Side-chain swaps in a nanobody against a Paraferrimonas DUF2750 protein

The site posed a problem of mixed chemistry: a loop offering backbone hydrogen bonds lay beside hydrophobic side chains, with acidic and basic residues close by. A binder had to cover nonpolar surface without leaving polar groups stripped of water and unpaired. The target was a DUF2750 domain-containing protein from Paraferrimonas, and the binder a 114-residue nanobody. All structures and binding outcomes were computational estimates, and none was measured.

Target sequence: MTADNRFKQTINAIKQAKQVWILVDEHGCVMLNSDDEDCVPVWSSQQDAQAFAVEEWQHCQAKAIKLSDWRSRWSRGLEQDDLAVVVHPDNDGMGVVVDAMEFDFELSKR

Starting nanobody: QVQLVESGGGLVQAGGSLRLSCAASGSSIIFYAAGWYRQAPGKQRELVAAINLLDITEYADSVKGRFTLSRDNAKNTVYLQMNSLKPEDTAVYYCNVGGEDGYWGQGTQVTVSS

A model of the two together, with the target as the first chain:
């Protein structure tokens, strides 16, 4: 499945489930670095998030963030910290990267 | 980048209580595990209390039942309620977010007199 297809499917599934899945560890929210940009990886389900948690990520656990909490607090925090979002990254950590405001806009669409 | 400023330390008699606050600025603390560490003179810094993003808390055995960690993400603040204080609790208390490689406050002195 292409990164663009994963992006569109994940956005739609997040809006239907009304929650965003992240990974967490003992330090906090897991982040990936891509081209000198720190990104928060997100998924639409626990299963998809947990499937990323292998090898160097095997100690991480999936956590759901309510969509309302994401849009009100997480989006603001991400913008403030200049953090991007990588949507449903593959095994190499590659996926569509969008900034916090672009991701929030996609979540607000009808 | 997060800046952390502790407050609420001071001198208190054994058996007393203090509430430490850690105000964060520059960034939201919602992304980080949060905790309190302490260091007494001549000793290594030790974990007092921590909470991760799954809301799982960890306390040092020496403070269990007496200390309570909490966080208020809306106020961007971490708290440590310290009850039944003992002279052995005397130390500089440091707020931390993000673990050892994360962000640290400058510390606040807590002195418990007998």
């Amino acid at each position: 499945m292409t990164a663009d297809n994963r992006f569109k499917q994940t956005i739609n599934a997040i809006k239907q489930a009304k929650q965003v899945w992240i990974l967490v560890d003992e330090h906090g929210c897991v982040m990936l670095n891509s081209d000198d940009e720190d990104c928060v990886p997100v998924w639409s389900s626990q299963q998809d998030a947990q499937a990323f948690a292998v090898e160097e990520w095997q100690h991480c656990q999936a956590k759901a963030i309510k969509l309302s909490d994401w849009r009100s607090r997480w989006s603001r925090g991400l913008e403030q910290d200049d953090l991007a979002v990588v949507v449903h990254p593959d095994n190499d950590g590659m996926g569509v990267v969008v900034d916090a405001m672009e991701f929030d806009f996609e979540l607000s669409k009808r | 980048q997060v800046q952390l400023v502790e407050s609420g330390g001071g001198l208190v008699q054994a058996g007393g209580s203090l509430r430490l606050s850690c105000a964060a600025s520059g960034s939201s603390i919602i992304f980080y595990a949060a905790g309190w560490y302490r260091q007494a003179p001549g000793k290594q810094r030790e974990l007092v209390a921590a909470i991760n993003l799954l809301d799982i808390t960890e306390y040092a055995d020496s403070v269990k039942g007496r200390f309570t960690l909490s966080r208020d993400n809306a106020k961007n603040t971490v708290y440590l309620q310290m009850n039944s204080l003992k002279p052995e609790d005397t130390a500089v208390y440091y707020c931390n977010v993000g673990g050892e490689d994360g962000y640290w406050g400058q510390g606040t002195q807590v002195t418990v007199s007998s």

Numbering ran sequentially along each chain, not by an antibody scheme. In CDR1, binder F31 and A33 made backbone-to-backbone hydrogen bonds with target C29 and H27, respectively. F31 also nestled among target M31, W74, G77, L78, D81 and L83, while binder I30 leaned on W74 and binder S27 hydrogen-bonded to D81. In CDR2, L53 and L54 covered target V24 and its surroundings, and in CDR3, G98 made a backbone hydrogen bond to target H27. Each trial altered the parent, meaning the best design up to that point.

1. E100R left predicted binding about unchanged relative to the parent. Neither glutamate nor arginine at this CDR3 position held a lasting contact with the target, which may be why reversing the charge mattered little here. The starting design remained the parent.

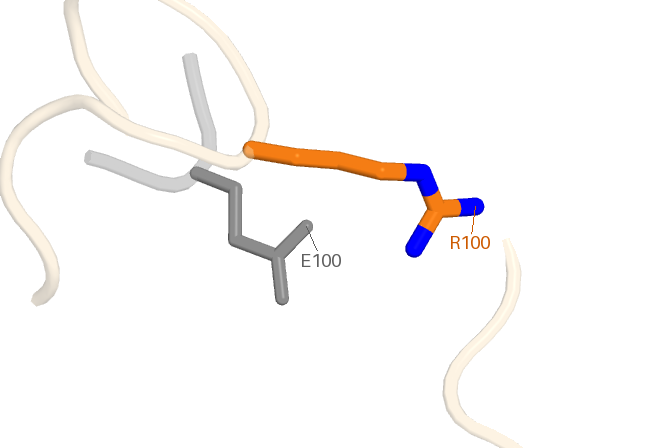
Binder swap E100R, with no target residue near enough to draw; close-ups show old side chains in gray, new ones in orange and target residues in blue. Here and below, any dashes link polar atoms that lie close in one sampled model; only those that persist from model to model count as bonds in the text.

2. When G99W was modeled, the complex was destabilized. The CDR3 glycine had only grazed target H27, whereas tryptophan packed against it. The added contact did not explain the loss, though the large, rigid ring may have been awkward for the loop to accommodate. The swap was dropped.

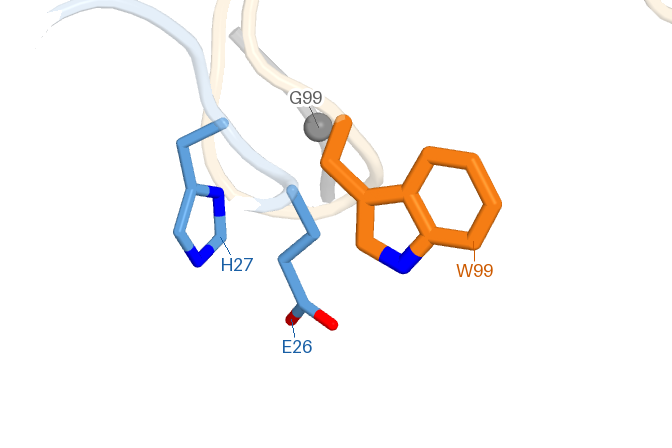
Binder swap G99W beside target E26 and H27.

3. The L54V variant, set against the parent, was predicted to be a far weaker binder. Leucine had rested on target V24, Q61 and K63, and valine scarcely reached them. Both side chains are hydrophobic, so the missing length was the likely cause. L54 stayed.

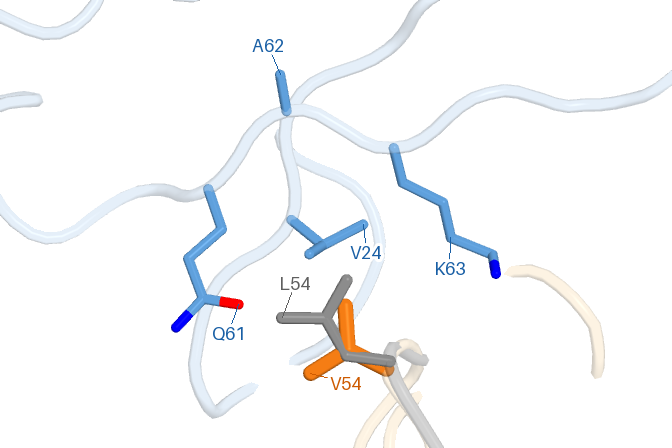
Binder swap L54V with target V24, Q61, A62 and K63.

4. With Y32H introduced, binding was expected to stay about the same. The CDR1 tyrosine had brushed target H27, G28 and D81, and histidine still brushed H27 and G28. One flat ring apparently stood in for another, and the parent was kept.

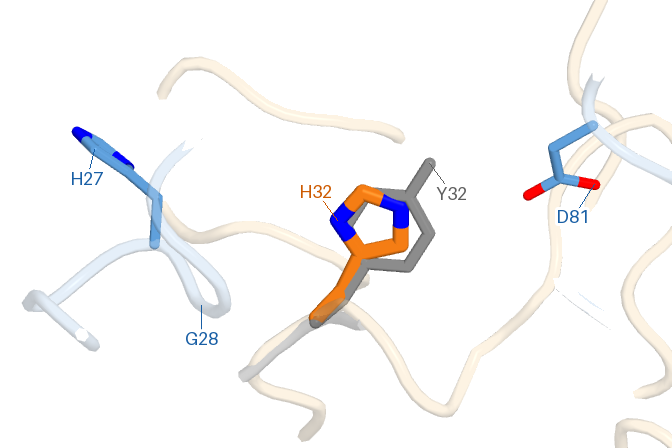
Binder swap Y32H near target H27, G28 and D81.

5. My read on S28G+Y32R+L53M was a large loss in predicted affinity. Binder R32 formed a salt bridge with target D81, M53 reached target W74, and I30 gained packing on target R73. However, the backbone hydrogen bonds from binder positions 53 and 98 to target K63 and H27 disappeared, as did the light contacts of binder position 28. No single swap could be blamed, and all were discarded.

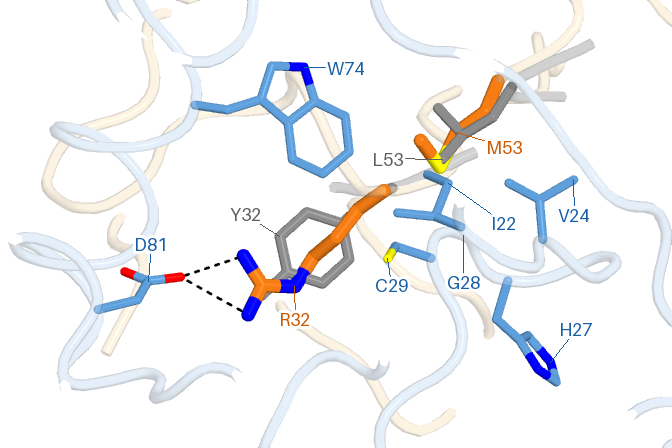
Binder swaps L53M+Y32R with target residues including V24, C29, W74 and D81.

6. For L53N, the computed call was greatly weakened binding relative to the parent. Asparagine preserved the packing on target V24 and G28 and the backbone hydrogen bond to K63, but lost C29. A polar amide probably paid a desolvation cost on this nonpolar patch. Leucine was retained.

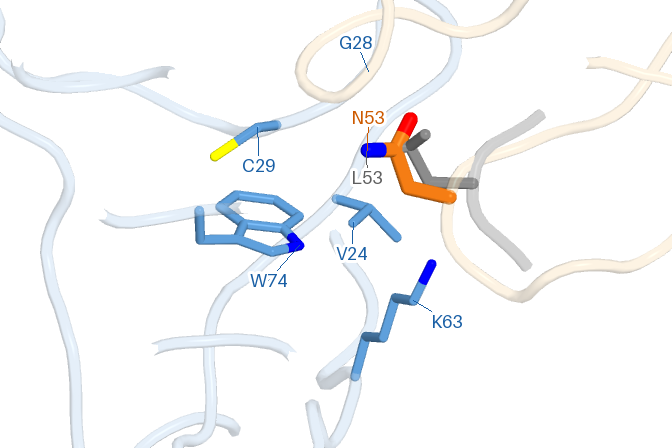
Binder swap L53N among target V24, G28, C29, K63 and W74.

7. When F31N+L53D+L54M was modeled, the complex was severely destabilized. The binder could not be placed reliably, so there were no new contacts to interpret. Making F31 and L53 polar plausibly removed hydrophobic anchoring around target W74 and V24, but the swaps were not separable. The parent stood.

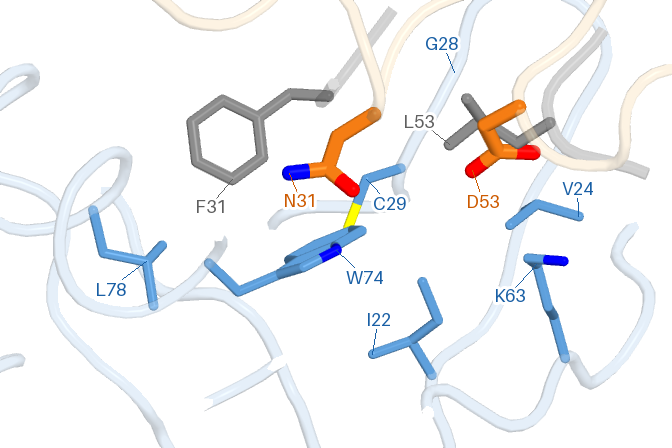
Binder swaps F31N+L53D, laid onto the parent's pose, with target residues including V24, C29, W74 and L78.

8. The S28T+A34L+G102D variant was predicted to be a stronger binder than the parent. Binder S28 had only skimmed target G77 and D81 in a helix; threonine packed on G77 and hydrogen-bonded to D81, including through the backbone, while binder S27 released D81. Binder L34 had no persistent target contact, and D102 grazed target H27. Binder I30 and Y32 also gained packing on target R73 and M31, respectively. Credit belonged to the combination, which became the parent.

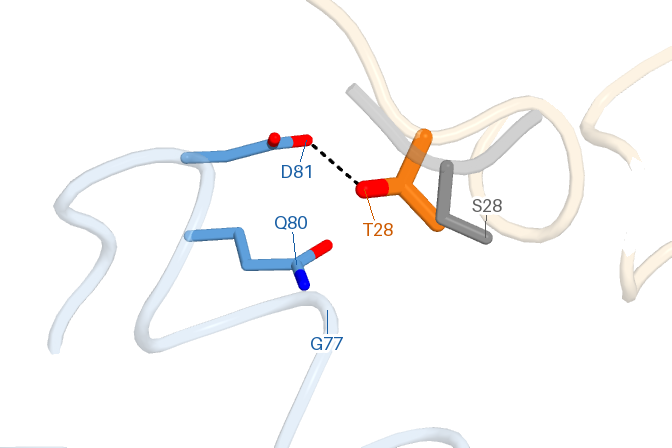
Binder swap S28T against target G77, Q80 and D81.

9. With L53D introduced, binding was expected to weaken. Aspartate held target V24 but gave up G28 and C29. Binder L54 shifted from target Q61 toward G28, C29 and W74, and binder Y32 lost target M31. As with asparagine, polarity seemed ill suited to this patch, though the neighboring leucine may have partly compensated. The swap was rejected.

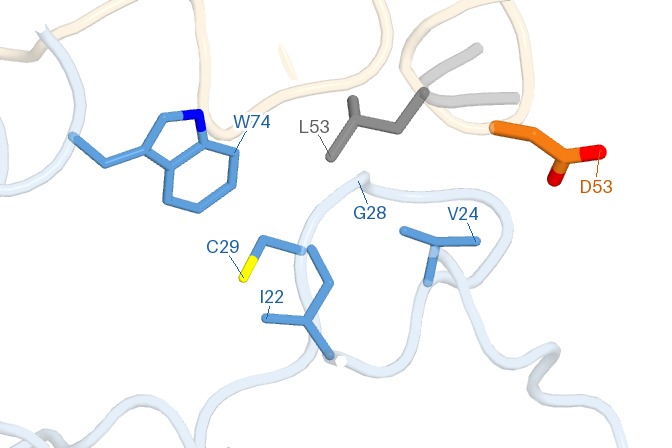
Binder swap L53D with target I22, V24, G28, C29 and W74.

10. I read the reversion T28S as a loss in predicted affinity. Serine kept only the backbone hydrogen bond to target D81 and no longer packed on G77. Binder S27 regained D81, and Y32 came off target M31. This isolated a contribution from threonine, whose extra methyl group probably helped seat CDR1 against the helix. T28 stayed.

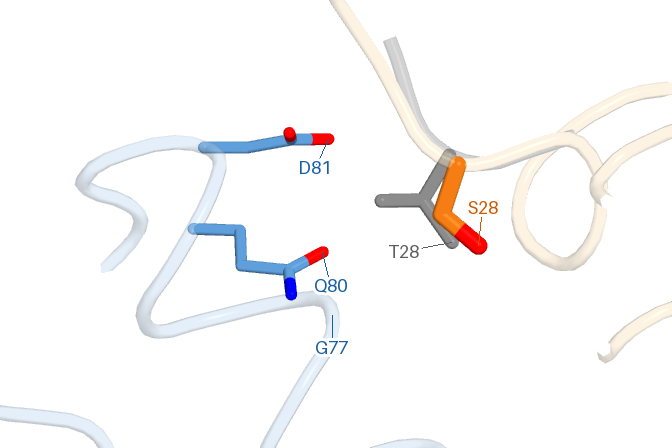
Binder swap T28S beside target G77, Q80 and D81.

11. F31Q sharply weakened computed binding relative to the parent. Phenylalanine had lain among target W74, G77, L78, D81 and L83, with its backbone paired to C29; glutamine yielded no dependable binding geometry. Since glutamine offers the same backbone groups, the missing hydrophobic ring was the likely reason. F31 was kept.

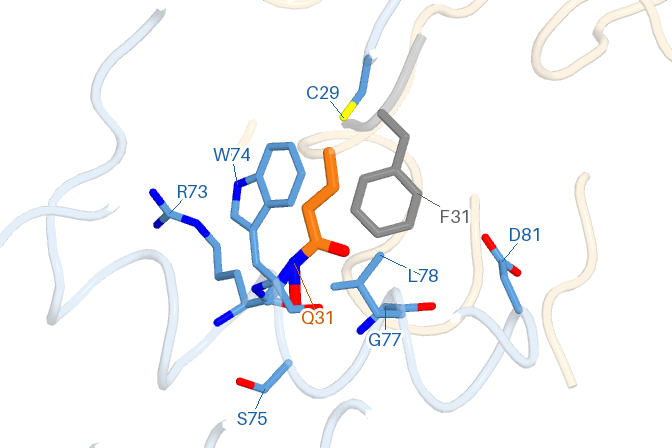
Binder swap F31Q with target residues including C29, W74, G77, L78 and D81.

12. When G26R+F31M+L53K was modeled, the complex was strongly destabilized, and its arrangement became uncertain. Binder G26 had merely brushed target D81, whereas F31 and L53 had been well packed. Losing the ring or putting a charge near target V24 could each have hurt, and R26 could not be cleared. None was carried forward.

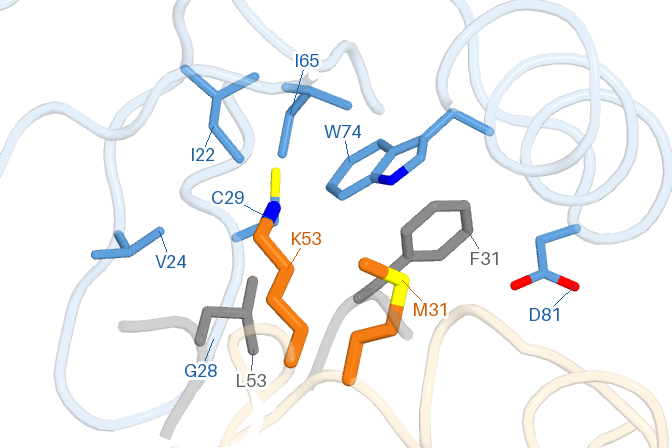
Binder swaps F31M+L53K, laid onto the parent's pose, with target residues including V24, C29, W74 and D81.

13. The I30T variant, set against the parent, was a weaker binder in the prediction. Isoleucine had packed on target R73 and W74; threonine kept W74 and hydrogen-bonded to R73 instead. Binder T28 lost a hydrogen bond to target D81 as S27 gained one, and Y32 left target M31. The polar contact apparently did not repay the lost packing, so I30 remained.

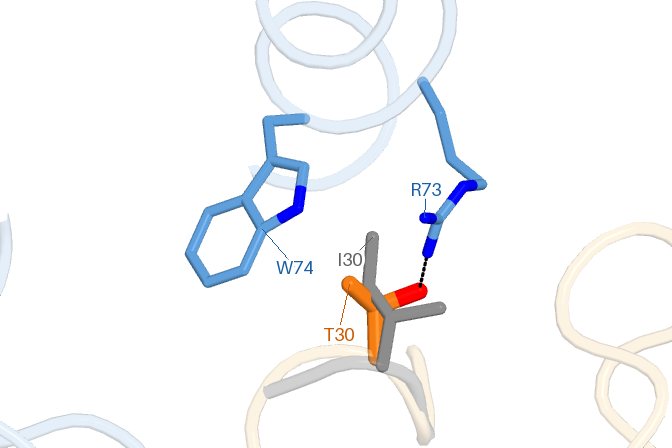
Binder swap I30T against target R73 and W74.

14. With G98F introduced, binding was expected to weaken greatly. The backbone hydrogen bond to target H27 survived, but CDR1 changed: T28 lost its hydrogen bonds to target D81, S27 took up that residue, and Y32 lost target M31. Bulk in CDR3 may have displaced the neighboring loop. The parent was unchanged.

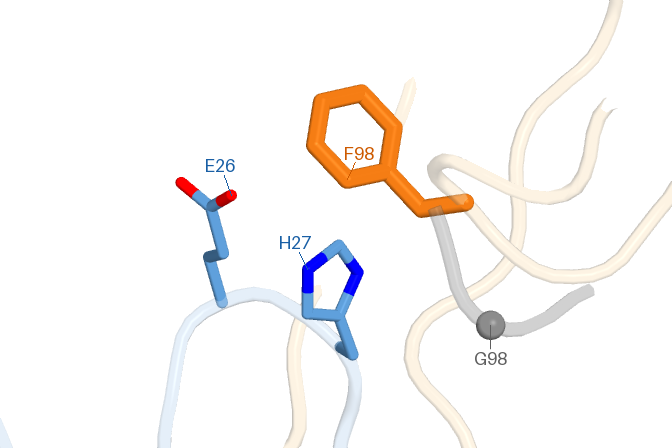
Binder swap G98F near target E26 and H27.

15. My read on G98I was a drop in computed affinity. Isoleucine only grazed target E26 and H27 and lost the backbone hydrogen bond. Again, binder T28 stopped hydrogen-bonding to target D81, and Y32 stopped packing on target M31. The repeated disturbance suggested little room for a side chain at position 98, and glycine stayed.

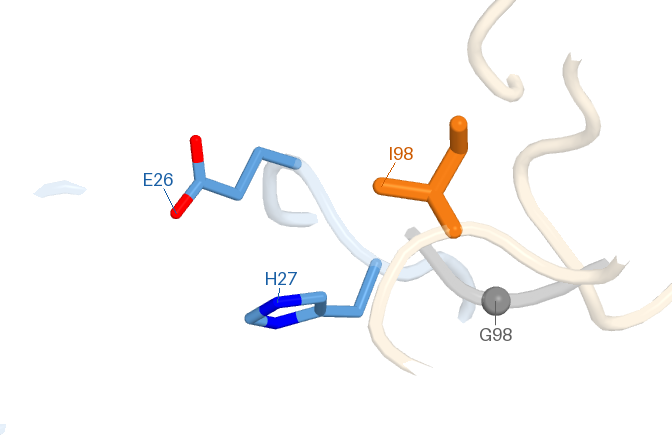
Binder swap G98I near target E26 and H27.

16. E100R, now in the background carrying S28T+A34L+G102D, improved predicted binding relative to the parent. Neither side chain contacted the target consistently, so contacts explained neither the gain nor the difference from trial 1. Any benefit from the charge reversal apparently depended on the surrounding sequence. This variant became the parent.

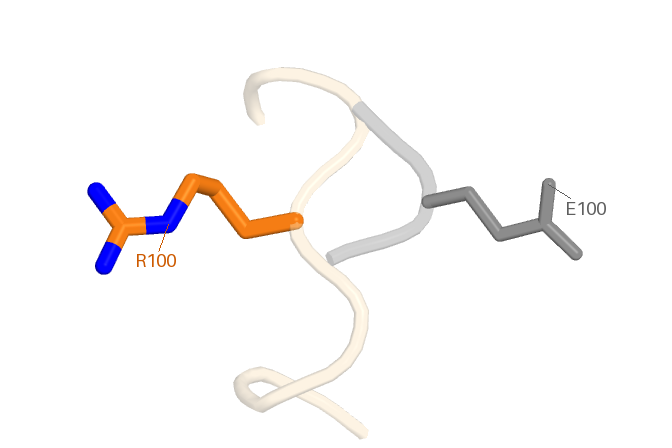
Binder swap E100R, with the old binder laid onto the new pose and no target residue near enough to draw.

17. When Y32T was modeled, the complex was heavily destabilized. Tyrosine had packed on target M31, and with threonine the binder had no trustworthy placement. Histidine had been tolerated in an earlier parent, so a ring here may have supported CDR1 in a way that a short, branched side chain could not. Y32 was retained.

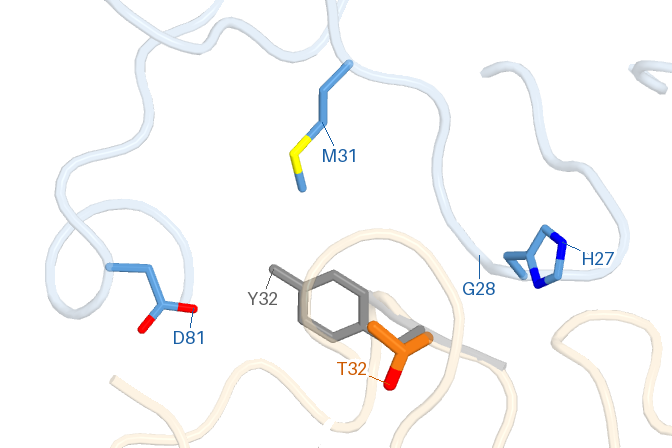
Binder swap Y32T with target H27, G28, M31 and D81.

18. The G99L variant, set against the parent, was predicted to bind more strongly. Glycine had grazed target H27, and leucine touched E26 and H27 only lightly, but binder R100 now packed on H27. Leucine may have steered the loop into a useful shape without the rigid bulk of tryptophan, which had been tried in a different parent. The swap was carried forward.

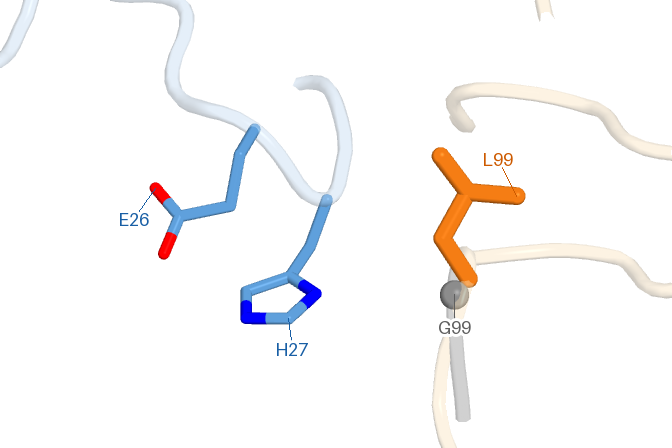
Binder swap G99L beside target E26 and H27.

19. With F31I+L53I+L99G introduced, binding was expected to fall steeply. No reliable complex emerged to compare with the parent's packing around target W74 and V24. The variant undid the preceding gain and put beta-branched side chains at both hydrophobic anchors. Shape may have mattered as well as hydrophobicity, but the individual effects were unresolved. The parent was kept.

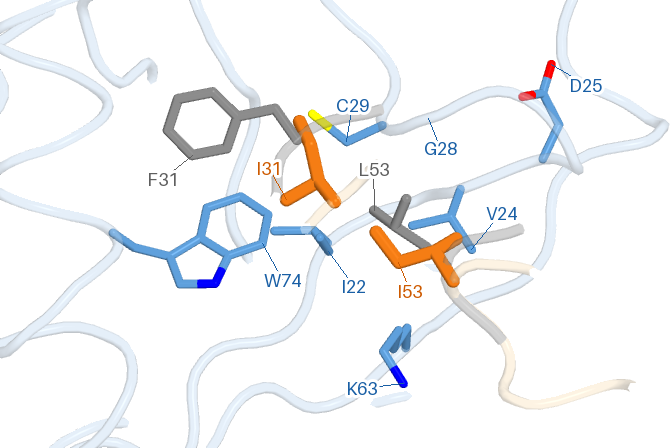
Binder swaps F31I+L53I with target residues including V24, G28, C29, K63 and W74.

The best design overall came from trial 18 and carried S28T+A34L+G99L+E100R+G102D. It was predicted to bind far better than the starting nanobody, with a confidently modeled interface.

Final sequence: QVQLVESGGGLVQAGGSLRLSCAASGSTIIFYALGWYRQAPGKQRELVAAINLLDITEYADSVKGRFTLSRDNAKNTVYLQMNSLKPEDTAVYYCNVGLRDDYWGQGTQVTVSS

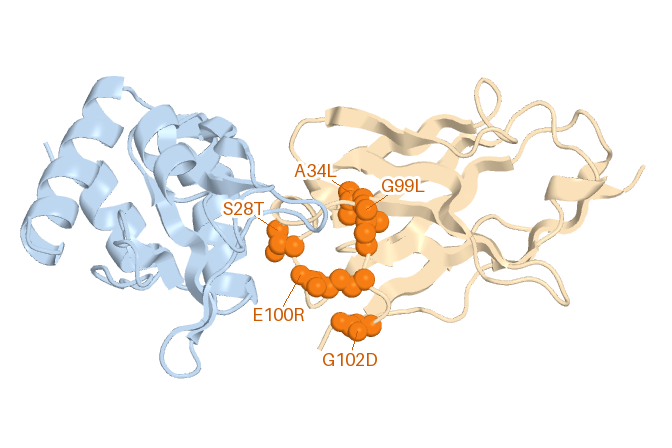
The whole final complex, with the target pale blue, the binder pale orange and side chains that differ from the start as orange spheres.

The predictions favored a binder that met the target's loop with backbone hydrogen bonds, from F31 to target C29 and from A33 and G98 to target H27, and surrounded them with nonpolar packing. In CDR1, that meant phenylalanine at 31 against target W74 and L78, isoleucine at 30 against target R73 and W74, threonine at 28 for target G77 and D81, and a ring at 32 near target M31. In CDR2, leucines at 53 and 54 supplied hydrophobic surface and reach toward target V24, Q61 and K63. In CDR3, leucine at 99 and arginine at 100 helped in the later background, while L34 and D102 were never tested alone. The predictions disfavored polar replacements at binder positions 30, 31 and 53, a shorter side chain at 54, bulk at 98 and tryptophan at 99, even where such a swap added a contact.